# Side-chain swaps in a nanobody against 8-oxo-dGTP diphosphatase

The starting design is a 119-residue nanobody modelled with all three binding loops (CDRs) against an actinomycete 8-oxo-dGTP diphosphatase.

Starting design: QVQLQESGGGLVQPGGSLRLSCAASGFTFSNYPMSWVRQAPGEGREWVSTILFDDGPPYYADSVKGRFTIARDNVKNTLYLLMDSLKSDDTAVYYCARIYHFSPGPDYWGQGTQVTVSS

Target: MTAHHDVAGVPVRGTAVLVGHRLPERRWYPDVWDLPGGHVEPGEDEPAALARELREEVGVVPRGPAPLARLEDGELCLSLRGVRAWDGEPRNLQPHEHDELRCVTAAGLPGLRLAHPACVGVLQRAVAGGG

The predicted pose of the binder on its target:
């Protein structure tokens, strides 16, 4: 099977991270909170892929995204990049995939069913330490 | 490497019951939603059910609600489908499928197990 190389942004505003809620009606991965992101395409590097995904999903252009963590499981590699500055105001541009964008503090993150539950600590540290 | 192996299929009369199992290995089972998908002869694949991580709610296609129950055992790395009140329309190959967040659908499938409901 094909290896997965993906990137997701951790957009931090003040003491909160921006997450999106996947529609409960989705058949495959419903009703979880996730980060903006997607597949790194051939010929793209991670910053370019993240910029494309953020523009497509939330309508923002990131400024200086920085490596934050890597999650690996077999042939899967998910790169998380911290995003502390961007141009534009986040909007839900994929209403067929998400029904809500929300800024959530470190204390609120454990109460959410995340797409990647192992990320809770990484996200909490990103908002708590200012990076 | 990811492996999914279905078992428990067979021949059953209308109104009967079967329990399907799917043994998973090669990945951290508890981190992924899992689905059952079926394919009848000459038809496309039809989503049957999805279960999220551990205590997440199950999801079902309208055609199976009230008759099928999906469950998972994260200690044994096993996915289950309990099928009751079987009908001839349930005849299909049933596949266990792993769901990855950034894929548009399942990224790994099992070999399938045949369920035949004879009228």
């Amino acid at each position: 099977m094909t290896a997965h190389h993906d990137v997701a942004g951790v957009p931090v505003r003040g003491t909160a991270v921006l997450v999106g809620h996947r529609l409960p009606e989705r058949r495959w991965y419903p009703d979880v909170w996730d980060l903006p992101g997607g597949h790194v395409e051939p010929g793209e590097d991670e910053p370019a892929a993240l910029a494309r995904e953020l523009r497509e999903e939330v309508g923002v252009v990131p400024r200086g995204p920085a490596p934050l963590a890597r999650l690996e499981d077999g042939e899967l590699c998910l790169s998380l990049r911290g995003v502390r500055a961007w141009d534009g105001e986040p909007r839900n541009l994929q209403p067929h995939e998400h029904d809500e964008l929300r800024c959530v503090t470190a204390a609120g993150l454990p109460g959410l069913r995340l797409a990647h539950p192992a990320c809770v600590g990484v996200l909490q540290r990103a908002v708590a330490g200012g990076g | 490497q990811v492996q999914l192996q279905e078992s428990g299929g067979g021949l059953v009369q209308p109104g009967g019951s079967l329990r399907l199992s799917c043994a998973a290995s090669g990945f951290t089972f508890s981190n992924y939603p899992m689905s059952w998908v079926r394919q009848a002869p000459g038809e496309g694949r039809e989503w049957v059910s999805t279960i999220l991580f551990d205590d997440g709610p199950p999801y079902y296609a309208d055609s199976v609600k009230g008759r099928f129950t999906i469950a998972r055992d994260n200690v044994k790395n096993t996915l289950y489908l309990l099928m009751d009140s079987l009908k001839s329309d349930d005849t299909a190959v049933y596949y266990c499928a792993r769901i990855y967040h950034f894929s548009p659908g399942p990224d790994y499938w099992g070999q399938g197990t045949q369920v035949t409901v004879s009228s």

Numbering is sequential along each chain, and residues belong to the nanobody unless marked as the target's. CDR1 hydrogen-bonds to target Asp73. CDR2 and the nearby framework cover the target loop from Arg27 to Pro30, while CDR3 spans target Trp28, Asp6 and His116. All structures and outcomes here come from computation, with no laboratory measurement behind them.

## 1. Asn31 to Trp

Asn31, in CDR1, only grazes target Tyr29. Does swapping it for Trp affect predicted binding?

Result: It doesn't appear to. Trp31 reaches target Asp73 and Ala118, while His101 loses its hydrogen bond to target His116, so gain and loss may cancel. The swap is not kept.

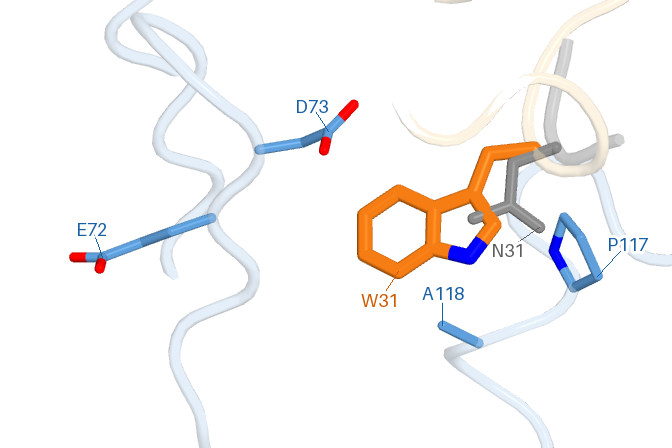
Asn31 (gray) to Trp (orange), with target Glu72, Asp73, Pro117 and Ala118 in blue. Dashes in these pictures mark polar contacts in a single prediction; the text counts only contacts that most of the models share.

## 2. His101 to Ile

His101, in CDR3, lies against target Arg22, Tyr29 and Ala115 and hydrogen-bonds to target Asp34 and His116. Is there any binding penalty for Ile here?

Result: None is predicted, and no bonus either. Ile101 gives up both hydrogen bonds but still meets target Arg22, Tyr29 and Asp34, suggesting that filling this space is enough. The starting design stays.

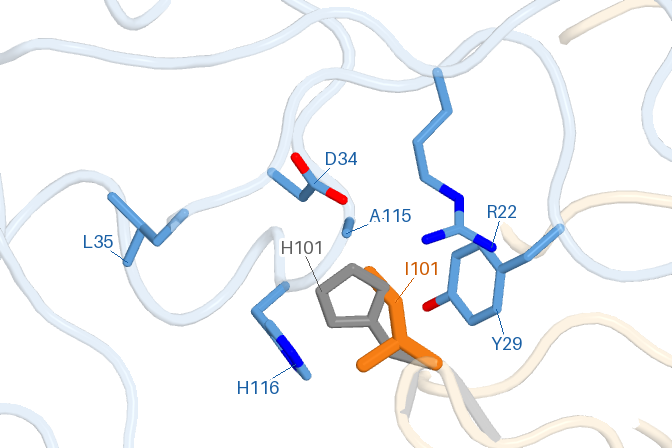
His101 to Ile, among target Arg22, Tyr29, Asp34 and His116.

## 3. Pro33 to Ala, Leu52 to Ala, His101 to Met

Pro33 rests on target Tyr29, Leu52 rests on target Pro30, and His101 bonds to target Asp34 and His116. Do these swaps raise, lower or preserve binding?

Result: They lower it in the model and are dropped. Ala33 still meets target Tyr29, and Met101 trades the side-chain hydrogen bonds for a backbone bond to target Arg22. Ala52 loses target Pro30, a plausible cost, though no swap is tested alone.

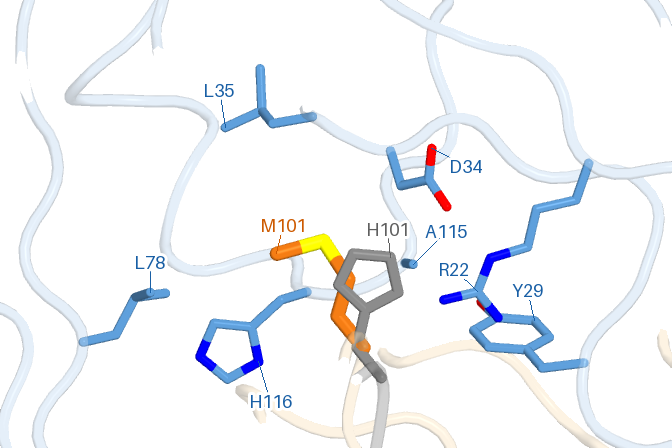
His101 to Met, with target Arg22, Asp34, Ala115 and His116.

## 4. Tyr108 to Ser

Tyr108, at the end of CDR3, touches target Met1. Is it true that Ser would leave binding unaffected?

Result: Yes, predicted binding is essentially unaffected. Ser108 makes no lasting target contact. Chain ends are often mobile, so touching target Met1 probably contributes little. The starting design stays.

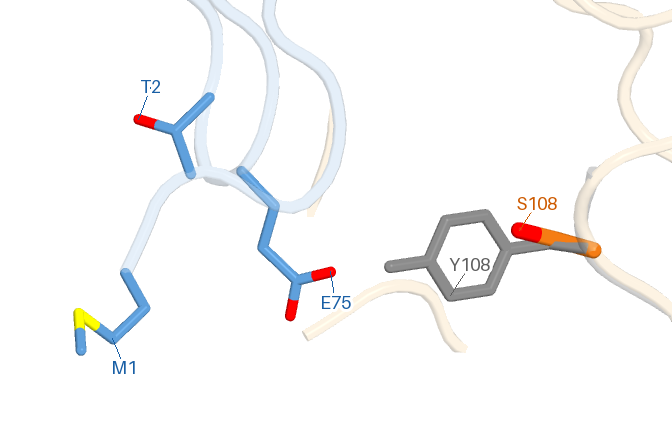
Tyr108 to Ser, near target Met1, Thr2 and Glu75.

## 5. His101 to Pro

His101 hydrogen-bonds to target Asp34 and His116 and touches target Ala115. Does Pro here affect binding?

Result: It seems to: predicted binding weakens, so His stays. Pro101 meets target Tyr29 and Leu76 and bonds through its backbone to target Arg22, but neighbouring Ile99 and Phe102 both lose contacts. Since Ile sheds the same hydrogen bonds harmlessly, proline's constrained backbone is the likelier cause.

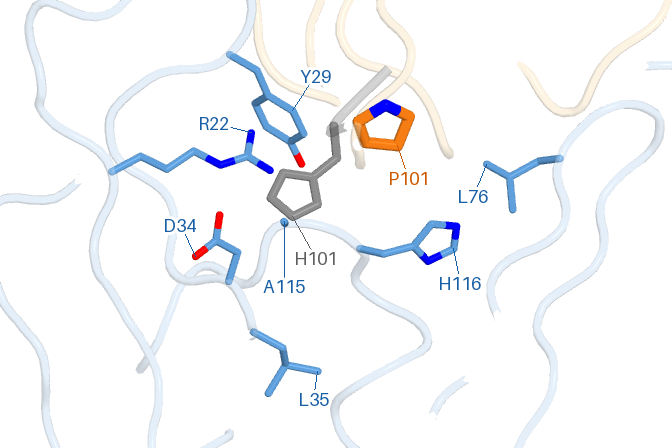
His101 to Pro, with target Arg22, Tyr29, Asp34 and Leu76.

## 6. Asn31 to Trp, Pro33 to Gly, Leu52 to Ile

Asn31 skims target Tyr29, Pro33 leans on that same ring, and Leu52 touches target Pro30. Is there any binding penalty for swapping all three?

Result: None; the model gives a bonus, and this becomes the best design so far. Trp31 lies across target Leu71 to Asp73, His116 and Ala118. The Gly33 backbone hydrogen-bonds to target Tyr29, and Ile52 covers target Tyr29, Pro30 and Val32. Trp31 alone is neutral, so the gain appears to need at least one companion swap, perhaps for a closer fit around target Tyr29.

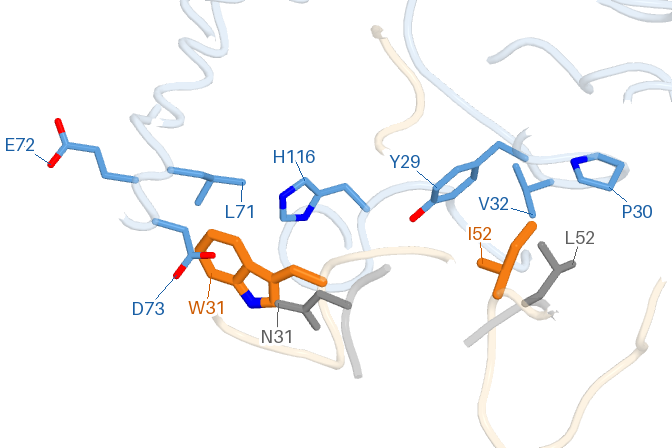
Asn31 to Trp and Leu52 to Ile, with target Tyr29, Pro30, Val32, Asp73 and His116.

## 7. Ile52 to Ala, Ser103 to Asp, Gly105 to Glu

Ile52 covers target Tyr29, Pro30 and Val32. Ser103 just reaches target His4, and Gly105 brushes target Trp28. Do these swaps raise, lower or preserve binding?

Result: They lower predicted binding and are dropped. Ala52 retains only target Tyr29, Asp103 hydrogen-bonds to target His39, and Glu105 gains no contact. Lost hydrophobic cover at 52 or lost flexibility at 105 could be responsible.

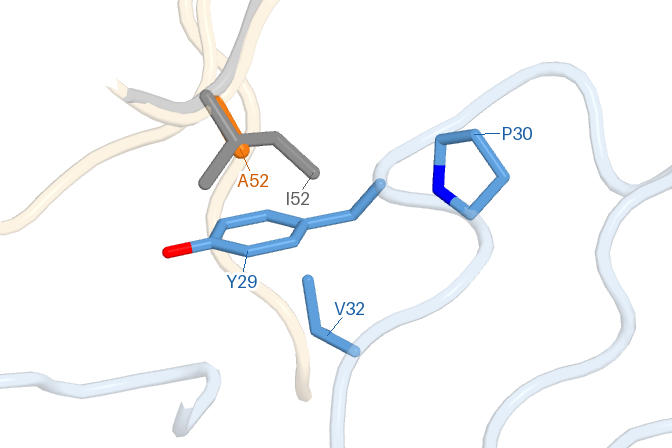
Ile52 to Ala, beside target Tyr29, Pro30 and Val32.

## 8. Thr28 to Ser, Asp55 to Thr, Tyr59 to Gly

Thr28 hydrogen-bonds to target Asp73, and Asp55 forms a salt bridge with target Arg113. Tyr59 lies on target Pro30 and bonds to target Asp31. Is it true that these swaps would leave binding unaffected?

Result: No, binding is expected to drop, and none is kept. Ser28 preserves its bonds, but Thr55 offers target Arg113 only a backbone hydrogen bond, and Gly59 loses touch with the target. The missing charge, the missing ring or both probably account for the drop.

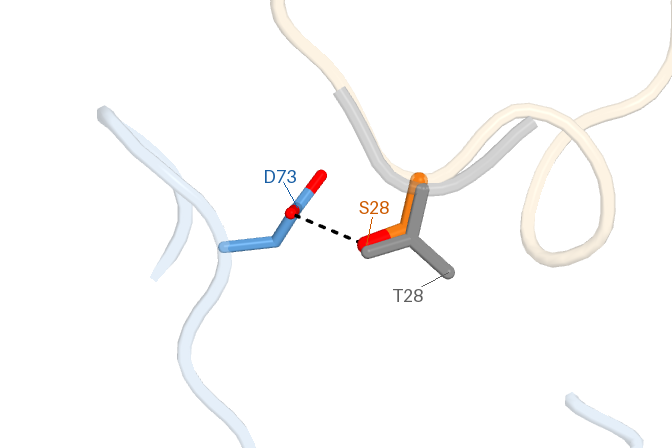
Thr28 to Ser, beside target Asp73.

## 9. Phe102 to Leu

Phe102, in CDR3, contacts target Asp6, Ala8, Gly37, Gly38 and Leu78. Does Leu here affect binding?

Result: It seems to: predicted binding improves, making this the best design so far. Leu102 touches only target Asp6, and Asp107 loses its hydrogen bond to target His4. The contacts do not explain the gain, though a smaller side chain may fit with less strain.

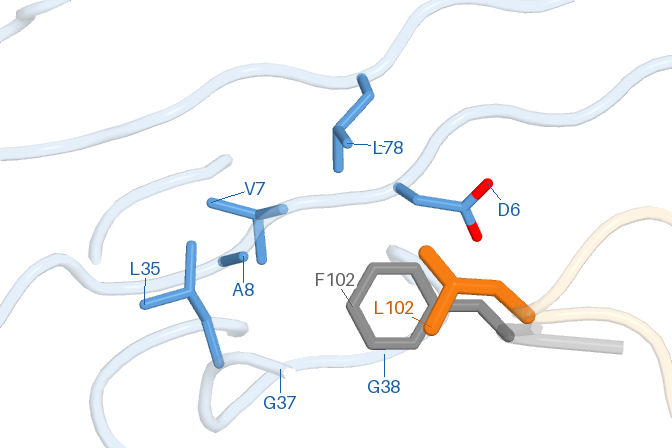
Phe102 to Leu, among target Asp6, Ala8, Gly37, Gly38 and Leu78.

## 10. Thr28 to Ser, Phe53 to Tyr, Tyr100 to Arg

Thr28 bonds to target Asp73, Phe53 sits against target Val32 and Arg113, and Tyr100 rests on target Leu76. Is there any binding penalty for these swaps?

Result: Yes, a penalty is predicted, and they are dropped. Ser28 keeps its bonds, Tyr53 bonds to the backbone of target Leu114, and Arg100 adds a hydrogen bond to target His4 and a salt bridge to target Asp6. The contacts leave the loss unexplained; the new polar groups may not repay the cost of shedding water.

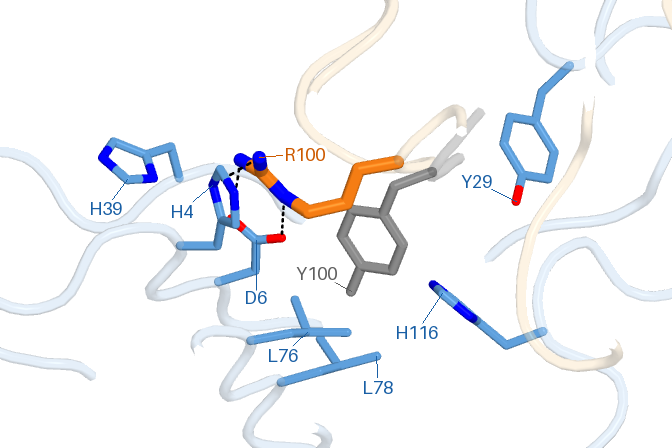
Tyr100 to Arg, with target His4, Asp6 and Leu76.

## 11. Pro106 to Ser

Pro106, in CDR3, sits against target Trp28. Does Ser raise, lower or preserve binding?

Result: It lowers computed binding, so Pro stays. Ser106 scarcely reaches target Trp28, and Ser35 and Val37 lose that ring too. Proline probably supplies both a nonpolar face and a loop shape that holds the tryptophan in place.

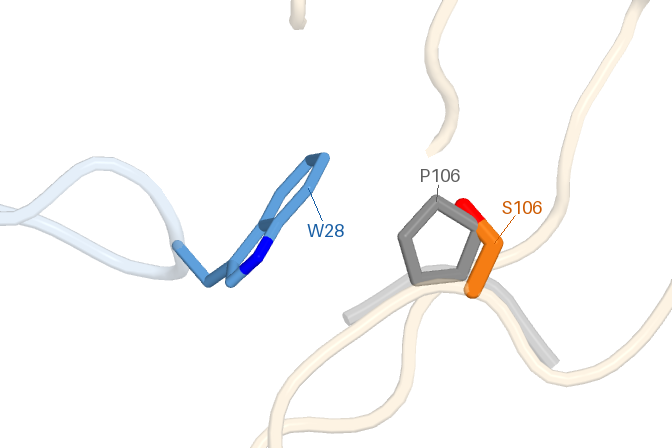
Pro106 to Ser, beside target Trp28.

## 12. Ser103 to Gly

Ser103 has no persistent target contact in the best design so far. Is it true that Gly would leave binding unaffected?

Result: Yes, essentially unaffected in the model. Gly103 finds no partner either, so the hydroxyl seems dispensable. The swap is not kept.

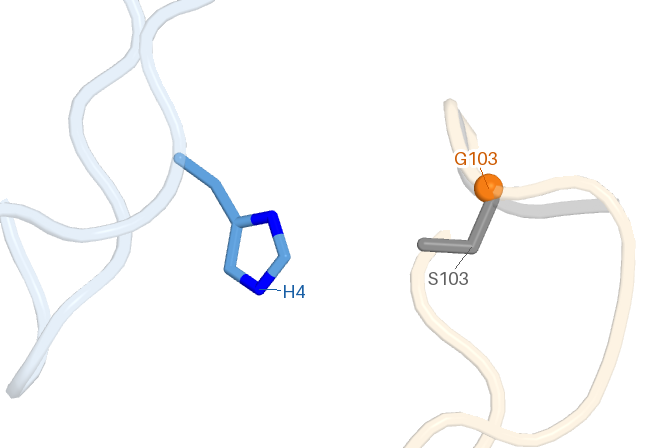
Ser103 to Gly, near target His4.

## 13. Thr28 to Asn, Ile52 to Pro, His101 to Trp

Thr28 bonds to target Asp73, and Ile52 covers target Tyr29, Pro30 and Val32. His101 now touches target Tyr29, Ala115 and His116, with a backbone bond to target Arg22. Do these swaps affect binding?

Result: They seem to: modelled binding weakens, and they are dropped. Trp101 adds contact with target Asp34 and Leu35, but Asn28 keeps only the backbone bond and Pro52 only target Tyr29. Either loss could matter, as could crowding by the larger ring.

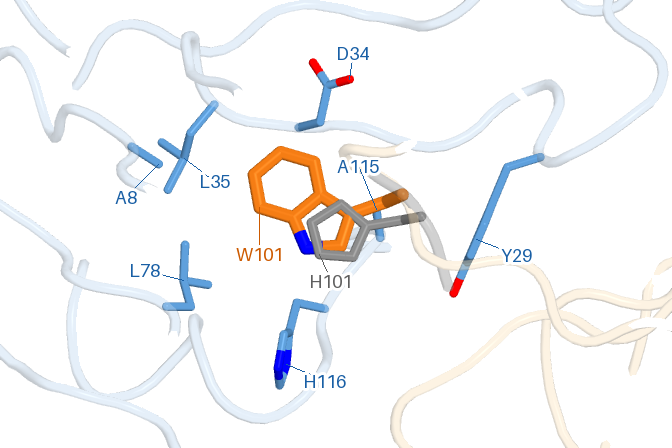
His101 to Trp, among target Tyr29, Asp34, Leu35 and His116.

## 14. Thr50 to Phe

Thr50, in CDR2, makes only glancing contact with target Arg27 and Trp28. Is there any binding penalty for Phe?

Result: None; the predicted bonus is large, and this becomes the best design so far. Phe50 lies against target Trp28, Tyr29 and Pro30. The backbones of Gly33 and Ile99 gain hydrogen bonds to target Tyr29, although some contacts elsewhere lapse. The ring probably fills space against this aromatic loop that Thr leaves open.

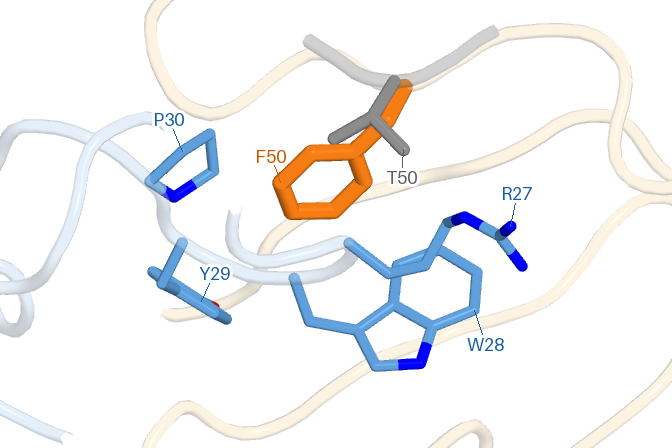
Thr50 to Phe, with target Arg27, Trp28, Tyr29 and Pro30.

## 15. Asp107 to Arg

Asp107, in CDR3, now only brushes target His4. Does Arg raise, lower or preserve binding?

Result: It lowers predicted binding sharply, so Asp stays. Arg107 merely skims target Ala3, His4 and Glu75. Farther away, Ser35, Phe50 and Ile52 lose contact with target Trp28, Tyr29 and Val32, respectively. The added bulk or reversed charge may shift CDR3 and unsettle the wider interface.

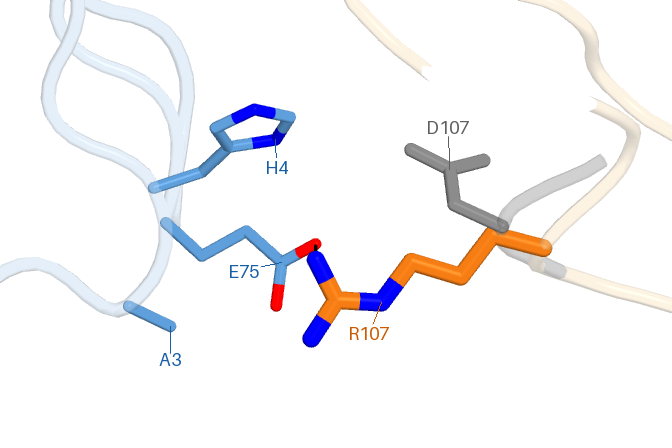
Asp107 to Arg, near target Ala3, His4 and Glu75.

## 16. Ile99 to Val

Ile99, in CDR3, touches target Trp28 and Tyr29 and bonds to the latter through its backbone. Is it true that Val would leave binding unaffected?

Result: Yes, predicted binding is essentially unaffected. Val99 keeps these interactions, suggesting that either branched hydrophobic side chain serves. Ile is retained.

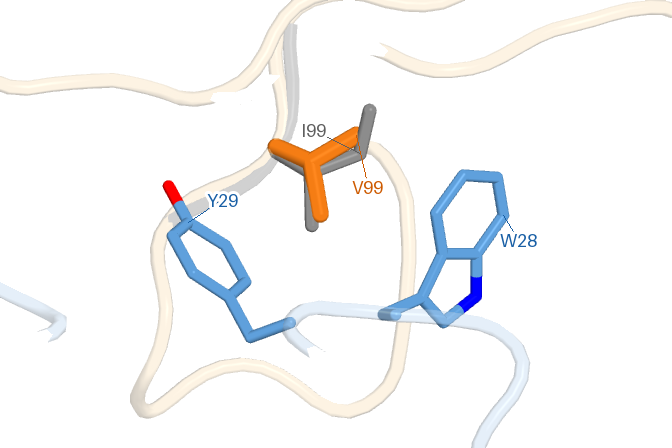
Ile99 to Val, beside target Trp28 and Tyr29.

## 17. Gly105 to Tyr

Gly105, in CDR3, lightly touches target Trp28. Does Tyr here affect binding?

Result: It seems to: predicted binding weakens greatly, so Gly stays. Tyr105 also just grazes target Trp28, so contacts do not explain the loss. The loop may need glycine's small size or backbone freedom, which would also fit the loss in the variant carrying Glu105.

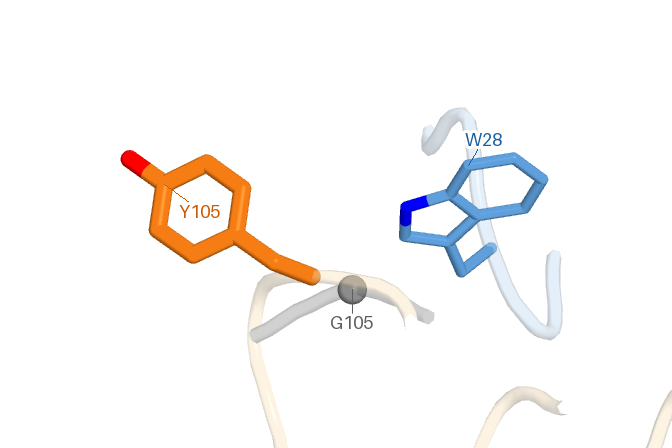
Gly105 to Tyr, near target Trp28.

## The best design overall

Variant 14 ranks highest, with far better predicted binding than the start and a confidently modelled interface. It carries Asn31 to Trp, Pro33 to Gly, Thr50 to Phe, Leu52 to Ile and Phe102 to Leu.

Final design: QVQLQESGGGLVQPGGSLRLSCAASGFTFSWYGMSWVRQAPGEGREWVSFIIFDDGPPYYADSVKGRFTIARDNVKNTLYLLMDSLKSDDTAVYYCARIYHLSPGPDYWGQGTQVTVSS

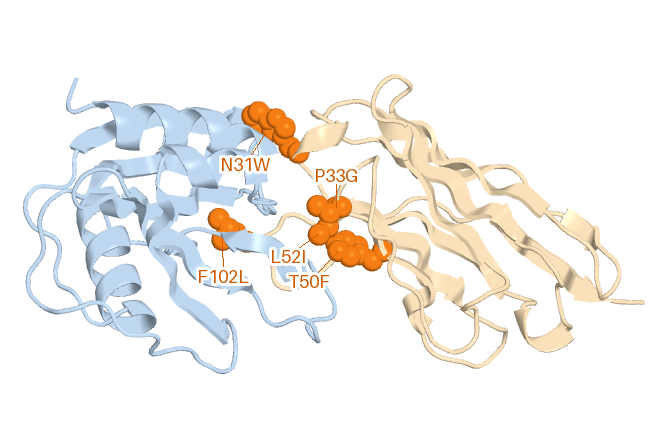
The final complex, with the target pale blue, the nanobody pale orange and side chains that differ from the start as orange spheres.

## What this target wants from a binder

The predictions chiefly favor nonpolar cover for target Trp28, Tyr29 and Pro30: an aromatic Phe at 50, Pro at 106, and Ile or Val at 99. Trp31, Gly33 and Ile52 are favored as a group. Near target Asp6, Leu is preferred to Phe at 102 despite touching less.

The best model also retains hydrogen bonds from Thr28 and Tyr32 to target Asp73, the Asp55 salt bridge to target Arg113, and aromatic rings at 53, 59 and 100, though none is tested alone. Ile at 101, Gly at 103 and Ser at 108 are tolerated.

The predictions disfavor Pro at 101 and Ser at 106, and every combination with Ala or Pro at 52 ranks lower. Most strongly, they favor keeping Gly105 and Asp107 over a bulky Tyr and a positive Arg, even though both positions hardly meet the target.